The binder covers a patch on an anti-anti-sigma factor from Silvimonas, made up of a strand near the start of the chain, a neighbouring helix and the adjoining loops. The binder is a nanobody, numbered sequentially along its chain rather than by an antibody scheme.

Target: MQAILELAQPVAHIRLAGHFTWEGQRSFRQVTQDMLGHADIEAIHFDLARVESMDSTALGMLLLLHERAPGRAIVLHGLRADIREMVDIANTGGIFELR

Starting nanobody: QVQLVESGGGLVQAGGSLRLSCAASGRTDGVKATGWFRQAQGKEREFVATINDNGTIIYYTNSVKGRFTISRDDATNTVYLQMNSLKPEDTAIYYCAATLNGNSYYWRGSGAYDYWGQGTQVTVSS

Modelled complex:
Amino acid sequence: MQAILELAQPVAHIRLAGHFTWEGQRSFRQVTQDMLGHADIEAIHFDLARVESMDSTALGMLLLLHERAPGRAIVLHGLRADIREMVDIANTGGIFELR
Amino acid sequence: QVQLVESGGGLVQAGGSLRLSCAASGRTDGVKATGWFRQAQGKEREFVATINDNGTIIYYTNSVKGRFTISRDDATNTVYLQMNSLKPEDTAIYYCAATLNGNSYYWRGSGAYDYWGQGTQVTVSS
Repeated sequence: MQAILELAQPVAHIRLAGHFTWEGQRSFRQVTQDMLGHADIEAIHFDLARVESMDSTALGMLLLLHERAPGRAIVLHGLRADIREMVDIANTGGIFELR
Repeated sequence: QVQLVESGGGLVQAGGSLRLSCAASGRTDGVKATGWFRQAQGKEREFVATINDNGTIIYYTNSVKGRFTISRDDATNTVYLQMNSLKPEDTAIYYCAATLNGNSYYWRGSGAYDYWGQGTQVTVSS
């Protein structure tokens, strides 16, 4: 999985491409840990339009990011319809905003 | 030990586009990020954009996001700034800068940058 962070405060944009699964953990962690080093981020926007697959490991990584970034909105963009349905079912309490 | 040469500046009408280039030469293997700063007449030098050595971390100042795009070409050791929808307030001398500091926390500050180009003038007329 490829991950690219584009930061323009107070918003971080993270583009993901490929398989958002266990194999993507390193790439995801590298960009999110860099982003979390900046205290003035209020929202995190994930562009997922190029994500080919997504599993429960990816959901776990997003949930962990939410716990480590309290008070910061997490917005997920461009999910393919089948993946979006899976995320909607898992998104109890509205932790993520789906667009 | 790192030389930076900017090019692509000039005069353009508001709403127009320019592409700045920053060609790096010398001992570039220690460079962690390359970026652009600008200084308008009578103002302090301000951060514009920076990109890390493998292109995975990109920062922009808010006033240019959505209009400017920073990119790199590893084959030529060149960093580009594509400037679209230019406004008169973008008028400035644009400086390329390179840092050996791997801590991205500091990359928005000019003090983190070890090497600087001579600058290229960008003038946006109304």

At the start, binder residues 56 to 60, in and just after CDR2, run alongside the target strand and form backbone hydrogen bonds with its Leu5 and Leu7. CDR3 reaches the target's Gln9, Asp34, His38 and Asp40.

Nothing here is measured: every structure and outcome is a computed prediction. Each mutant is made from the running best, initially the starting nanobody, and compared with it. Mutated residues always belong to the binder.

## Mutant 1

Thr56 makes a backbone bond to target Leu5, and Ile57 rests against target Leu5, Val31 and Asp34. Arg108 hydrogen-bonds to target Gln9 and His38 and forms a salt bridge with Asp40. Does the mutant with Thr56 to Ser, Ile57 to Tyr and Arg108 to Asn lose or gain affinity?

Prediction: It loses a great deal of affinity, and no reliable pose emerges. Asparagine cannot form the salt bridge and tyrosine may crowd the helix, but the effects cannot be separated.

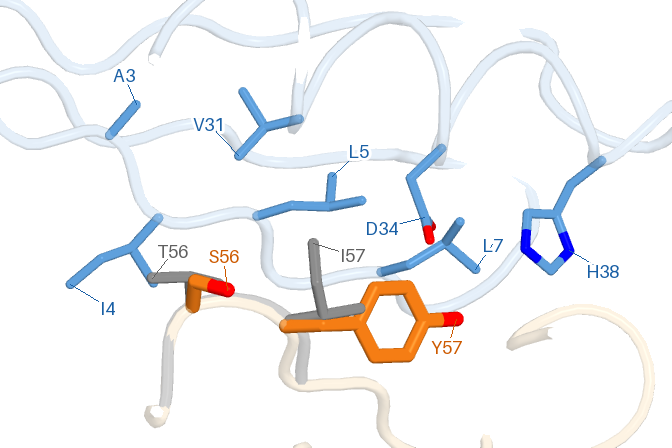
Ile57 to Tyr and Thr56 to Ser near target Leu5, Val31 and Asp34, with old side chains gray, new ones orange and target residues blue. In every panel, a dashed line is a polar contact in that particular model; the discussion ignores those that don't recur across predictions.

## Mutant 2

Ser104, in CDR3, hydrogen-bonds to Asp34 on the target helix. Is binding enhanced by Ser104 to Thr?

Prediction: No, greatly diminished, with no dependable placement on the target. Threonine keeps the hydroxyl, so its extra methyl group probably crowds the site or disturbs the loop.

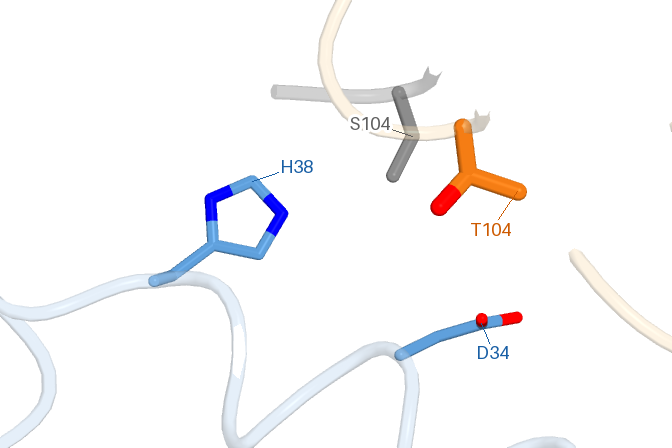
Ser104 to Thr beside target Asp34 and His38.

## Mutant 3

Ile57 sits between the target's strand and helix. Ile58 pairs its backbone with target Leu5 and Leu7 and leans on Glu6, while Tyr105 grazes target Gly37 and His38. What do Ile57 to Leu, Ile58 to Val and Tyr105 to Lys do to target engagement?

Prediction: Probably much weaker engagement, without a settled pose. The two CDR2 mutations are conservative, but side-chain shape may matter where strands pair.

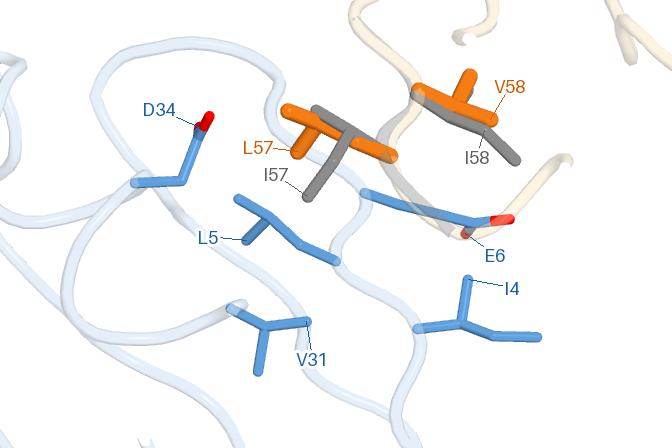
Ile58 to Val and Ile57 to Leu near target Leu5, Glu6 and Val31.

## Mutant 4

Thr56 bonds to the target strand, Ser104 to the helix and Arg108 to the loops. Would Thr56 to Asp, Ser104 to Leu and Arg108 to Gln make binding worse or better?

Prediction: Much worse, and the complex is left uncertain. A hydroxyl and a positive charge both disappear opposite target aspartates, and either loss could contribute.

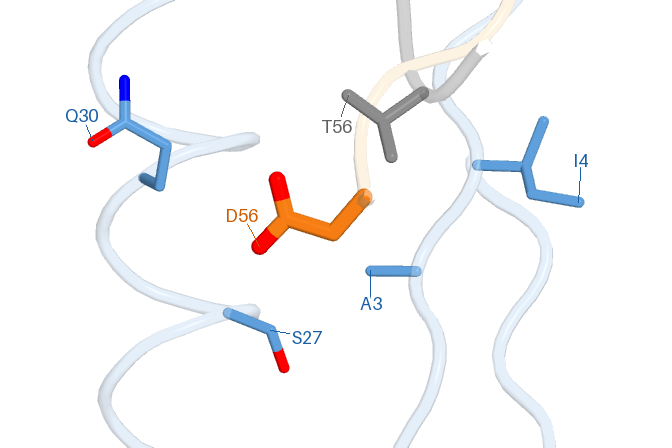
Thr56 to Asp near target Ala3, Ile4 and Gln30.

## Mutant 5

Gly55 skims target Ile4, Ile57 lies against target Leu5, Val31 and Asp34, and Ser104 bonds to that same aspartate. True or false: Gly55 to Ile, Ile57 to Thr and Ser104 to Leu would boost affinity.

Prediction: False; affinity falls steeply and no convincing pose remains. Enlarging residue 104 is suspect, given mutant 2, though the CDR2 mutations may also hurt.

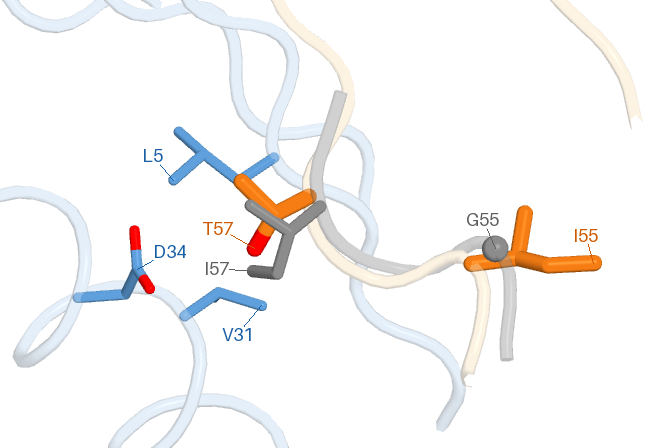
Ile57 to Thr and Gly55 to Ile near target Leu5, Val31 and Asp34.

## Mutant 6

Tyr105 only brushes target Gly37 and His38, at the end of the helix. Is Tyr105 to Lys a gain or a loss for binding?

Prediction: Seemingly a gain, and this becomes the running best. Lys105 has just a faint contact with His38, so contacts do not explain it. A positive charge may suit the neighbourhood of target Asp34 and Asp40. The result also points to the CDR2 mutations as the trouble in mutant 3.

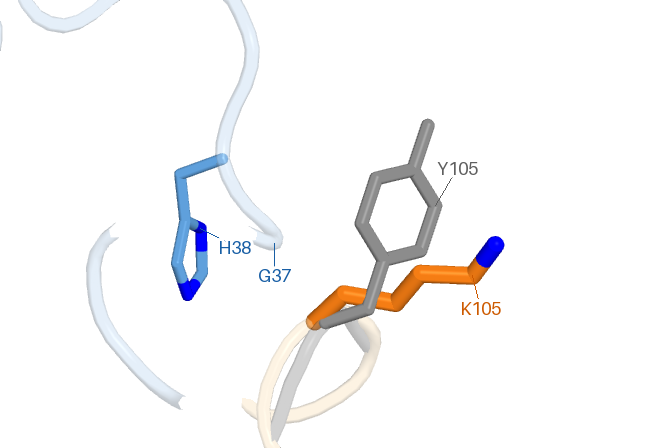
Tyr105 to Lys beside target Gly37 and His38.

## Mutant 7

Thr56 bonds to the backbone of target Leu5, Asn101 has no lasting target contact, and Ser104 bonds to target Asp34. Do Thr56 to Ile, Asn101 to Gly and Ser104 to Gly lose or gain affinity?

Prediction: They lose affinity heavily, leaving no trustworthy pose. Two glycines may loosen CDR3, and the serine hydroxyl is gone. Ile56 cannot be judged separately here.

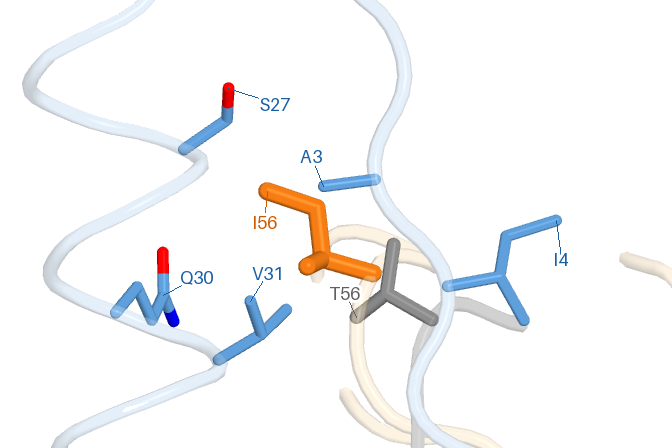
Thr56 to Ile near target Ile4, Gln30 and Val31.

## Mutant 8

Gly55 and Thr56 lie by target Ile4 and Leu5, and Ser104 bonds to target Asp34. Is binding enhanced by Gly55 to Arg, Thr56 to His and Ser104 to Gly?

Prediction: No, sharply diminished, with the binder's position unresolved. Losing the serine's hydrogen bond and adding bulk at the start of the paired strand are both plausible causes.

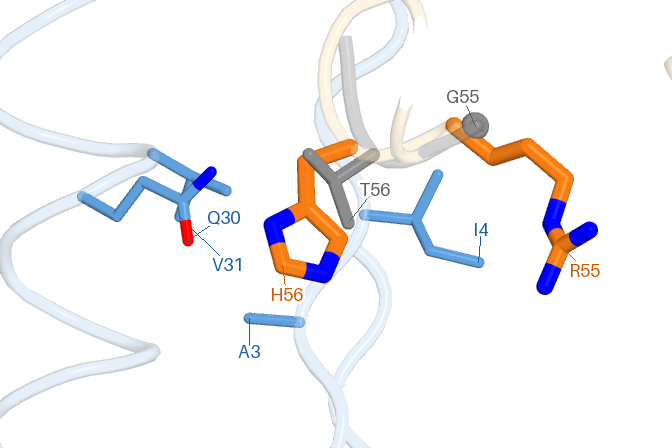
Thr56 to His and Gly55 to Arg near target Ala3, Ile4 and Gln30.

## Mutant 9

Gly111, in CDR3, makes no persistent contact with the target. What is the consequence of Gly111 to Ser for engagement?

Prediction: Probably no change. Ser111 also stays clear of the target, which likely explains why it is tolerated. It is not carried forward.

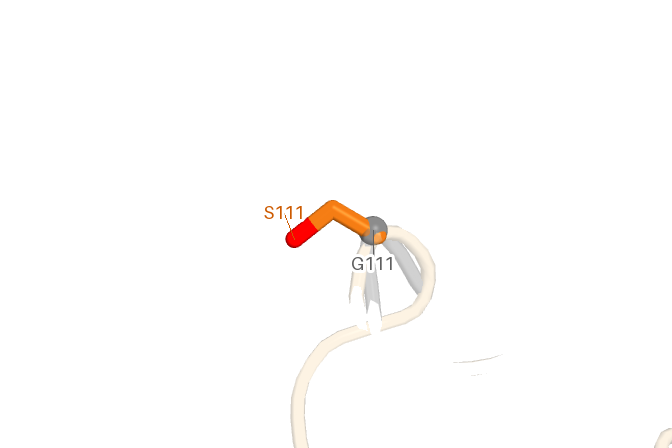
Gly111 to Ser, with no target residue near enough to draw.

## Mutant 10

Ile57 touches target Leu5, Val31 and Asp34, and Ile58 lies against target Glu6. In the running best, Arg108 hydrogen-bonds to target His38. Would Ile57 to Lys, Ile58 to Asp and Arg108 to Asn make the binder worse or better?

Prediction: Far worse, with no credible pose. Lysine brings charge to a partly nonpolar patch and aspartate may repel Glu6, although the lost arginine could matter too.

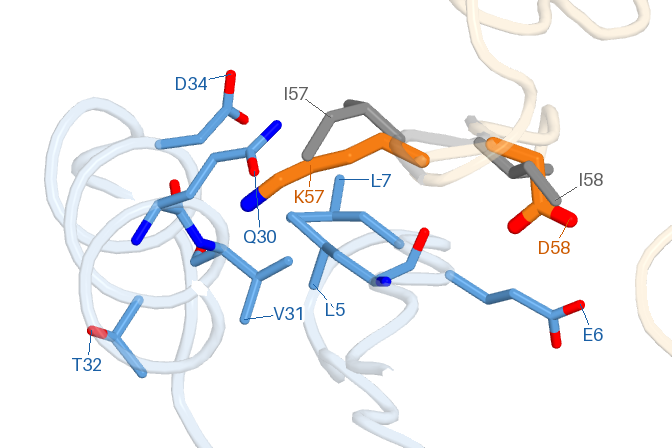
Ile58 to Asp and Ile57 to Lys near target Leu5, Glu6 and Val31.

## Mutant 11

Tyr59 nestles against target Leu7 and His38 and hydrogen-bonds to Asp34 and His38. True or false: Tyr59 to Trp would boost affinity.

Prediction: True, affinity rises substantially, making this the running best. Trp59 contacts target Leu7, Ala8 and His38 without the tyrosine's hydrogen bonds, while Ile57 loses touch with target Leu5 and Val31. The broader ring may cover the space between strand and helix well enough to outweigh those losses.

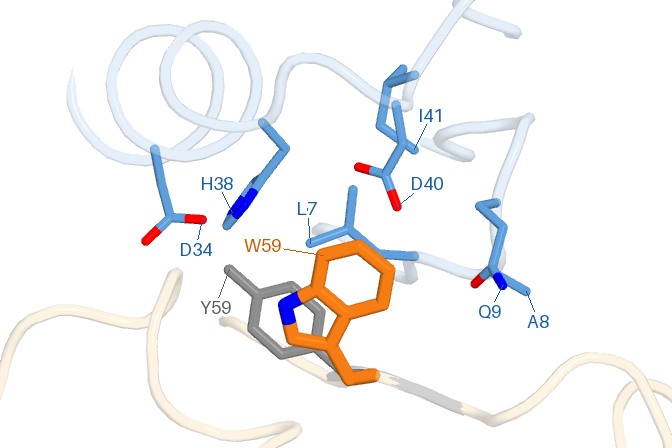
Tyr59 to Trp among target Leu7, Ala8, Asp34 and His38.

## Mutant 12

Gly55 has only a glancing contact with target Ile4. Is Gly55 to Phe a gain or a loss?

Prediction: Seemingly a large loss. Phe55 touches Ile4 just as lightly, so contacts offer no explanation. The CDR2 turn may need a backbone shape that glycine adopts most easily.

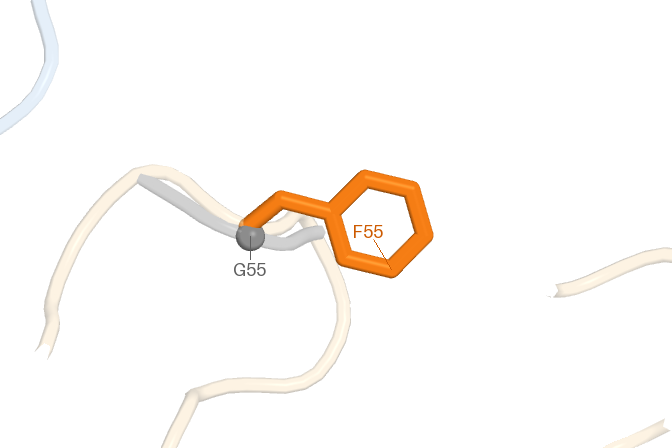
Gly55 to Phe, with no target residue close enough to show.

## Mutant 13

Asn54, in CDR2, has no stable target contact. Does Asn54 to Leu lose or gain affinity?

Prediction: Neither gain nor loss. Leu54 just reaches Gln30 on the target helix, probably too lightly to matter. The running best keeps Asn54.

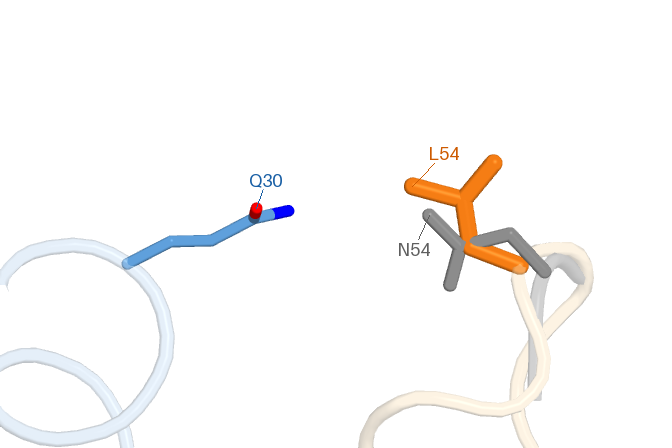
Asn54 to Leu beside target Gln30.

## Mutant 14

Ser104 now hydrogen-bonds to both Asp34 and His38 of the target. Is binding enhanced by Ser104 to Tyr?

Prediction: No, severely diminished, and no clear pose is found. As with threonine, a hydroxyl is not enough; the ring is probably too large for this spot against the helix.

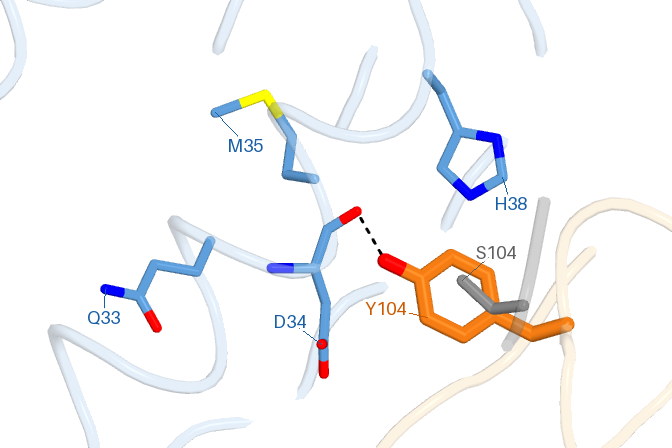
Ser104 to Tyr near target Gln33, Asp34 and His38.

## Mutant 15

Asn54 is off the target, Thr56 makes its backbone bond to target Leu5, and Trp59 rests on target Leu7, Ala8 and His38. What do Asn54 to Leu, Thr56 to Ile and Trp59 to Tyr do to engagement?

Prediction: Probably stronger engagement, and all three enter the running best. Leu54 brushes target Gln30, and Ile56 presses against it while keeping the Leu5 bond. Tyr59 contacts target Leu7, Gln9 and His38 and hydrogen-bonds to Gln9. Ser104 and Lys105 gain backbone bonds to target Asp34 and His38 respectively, and Lys105 settles against Gly37.

Leu54 alone was neutral and tryptophan earlier beat tyrosine, so Ile56 is a plausible contributor. No mutant isolates it, however, and the three may work together.

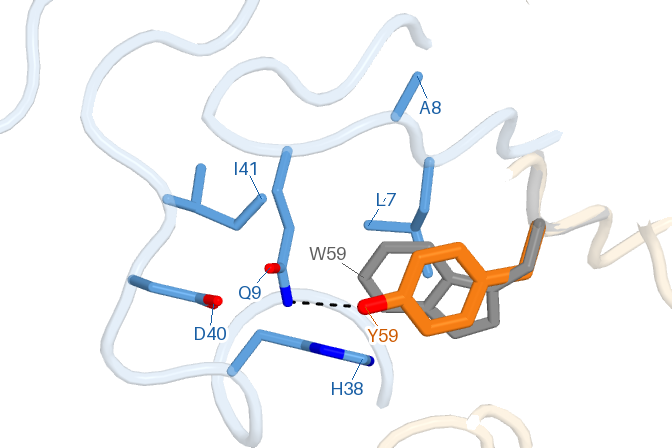
Trp59 to Tyr among target Leu7, Gln9 and His38.

## Mutant 16

Gly55 now has no regular target contact, Tyr59 lies among target Leu7, Gln9 and His38, and Asn103 grazes target Asp34. Would Gly55 to Ser, Tyr59 to Arg and Asn103 to Gly make binding worse or better?

Prediction: Much worse, with no reliable pose. Arginine may be a poor substitute for aromatic packing, and the other mutations could reshape both loops.

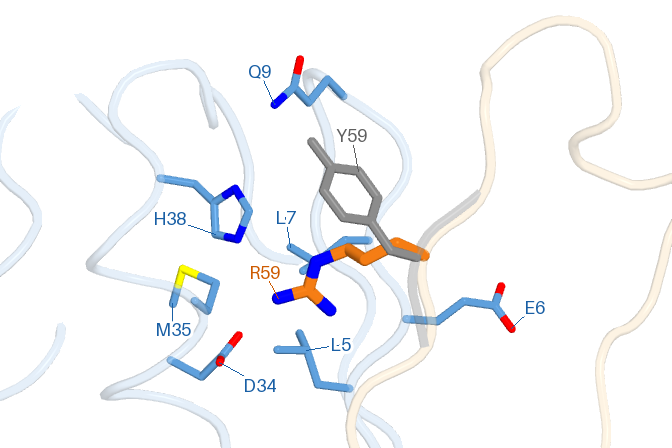
Tyr59 to Arg near target Leu7, Gln9 and His38.

## Mutant 17

Ser104 bonds to target Asp34 through both backbone and side chain, and also to His38. True or false: Ser104 to Ile would boost affinity.

Prediction: False; affinity drops a long way. The binder adopts a different pose, with Ile104 against the target's Ser56, Leu59, Met86, Ile89 and Ala90. A branched, nonpolar side chain apparently does not suit the original polar site, and the new contacts do not compensate.

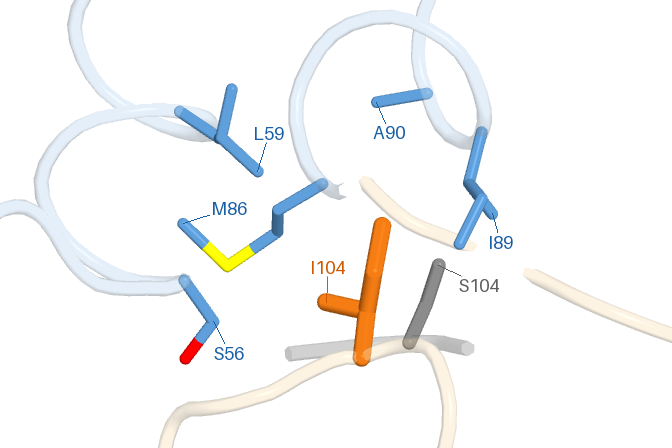
Ser104 to Ile with target Ser56, Leu59, Met86, Ile89 and Ala90.

## Mutant 18

Ile58 pairs with target Leu5 and Leu7, Tyr59 contacts target Leu7, Gln9 and His38, and Arg108 bonds to target Gln9 and Asp40. Are Ile58 to Leu, Tyr59 to Arg and Arg108 to Ser a gain or a loss?

Prediction: Seemingly a heavy loss, with no well-defined complex. The aromatic ring and the salt bridge go together, so neither can take the blame alone.

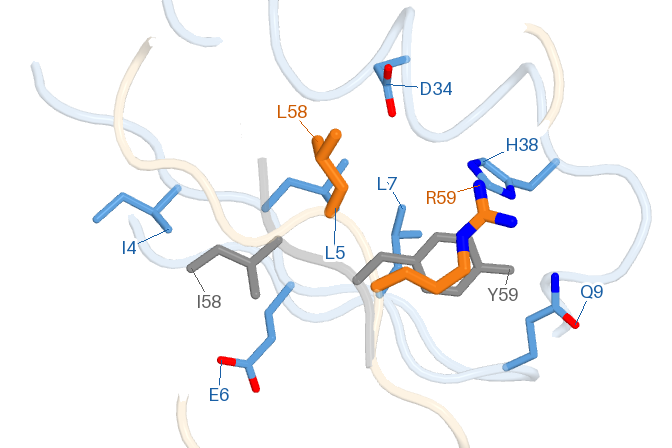
Ile58 to Leu and Tyr59 to Arg near target Glu6, Leu7 and His38.

## What this target wants

The overall best is mutant 15, which has a confidently modelled interface and is predicted to bind far better than the start. Its net mutations are Asn54 to Leu, Thr56 to Ile and Tyr105 to Lys.

Final nanobody: QVQLVESGGGLVQAGGSLRLSCAASGRTDGVKATGWFRQAQGKEREFVATINDLGIIIYYTNSVKGRFTISRDDATNTVYLQMNSLKPEDTAIYYCAATLNGNSKYWRGSGAYDYWGQGTQVTVSS

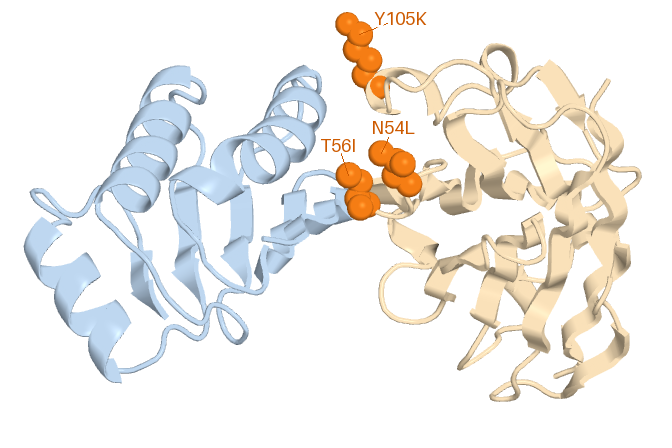
The final complex, with the target pale blue, the binder pale orange and side chains that differ from the start as orange spheres.

The predictions favor a binder strand paired with target Leu5 and Leu7 through the backbones of residues 56, 58 and 60. Isoleucines at 56, 57 and 58 pack against target Gln30, Asp34 and Glu6 respectively. Position 59 appears to suit an aromatic ring, tyrosine or tryptophan depending on its neighbours. In the framework, Asn62 bonds to the backbone of target Gln9, and Lys65 contacts target Ala8 and His13.

In CDR3, they favor a small serine at 104 for target Asp34 and His38, lysine at 105 by the helix end, and arginine at 108 for target Gln9 and Asp40.

The clearest things to avoid are larger side chains at 104, even threonine, and a bulky replacement for Gly55. Replacing Ile57, Ile58 or Arg108, or putting arginine at 59, also fares badly in the predictions, but only in combinations, so those cautions are less certain.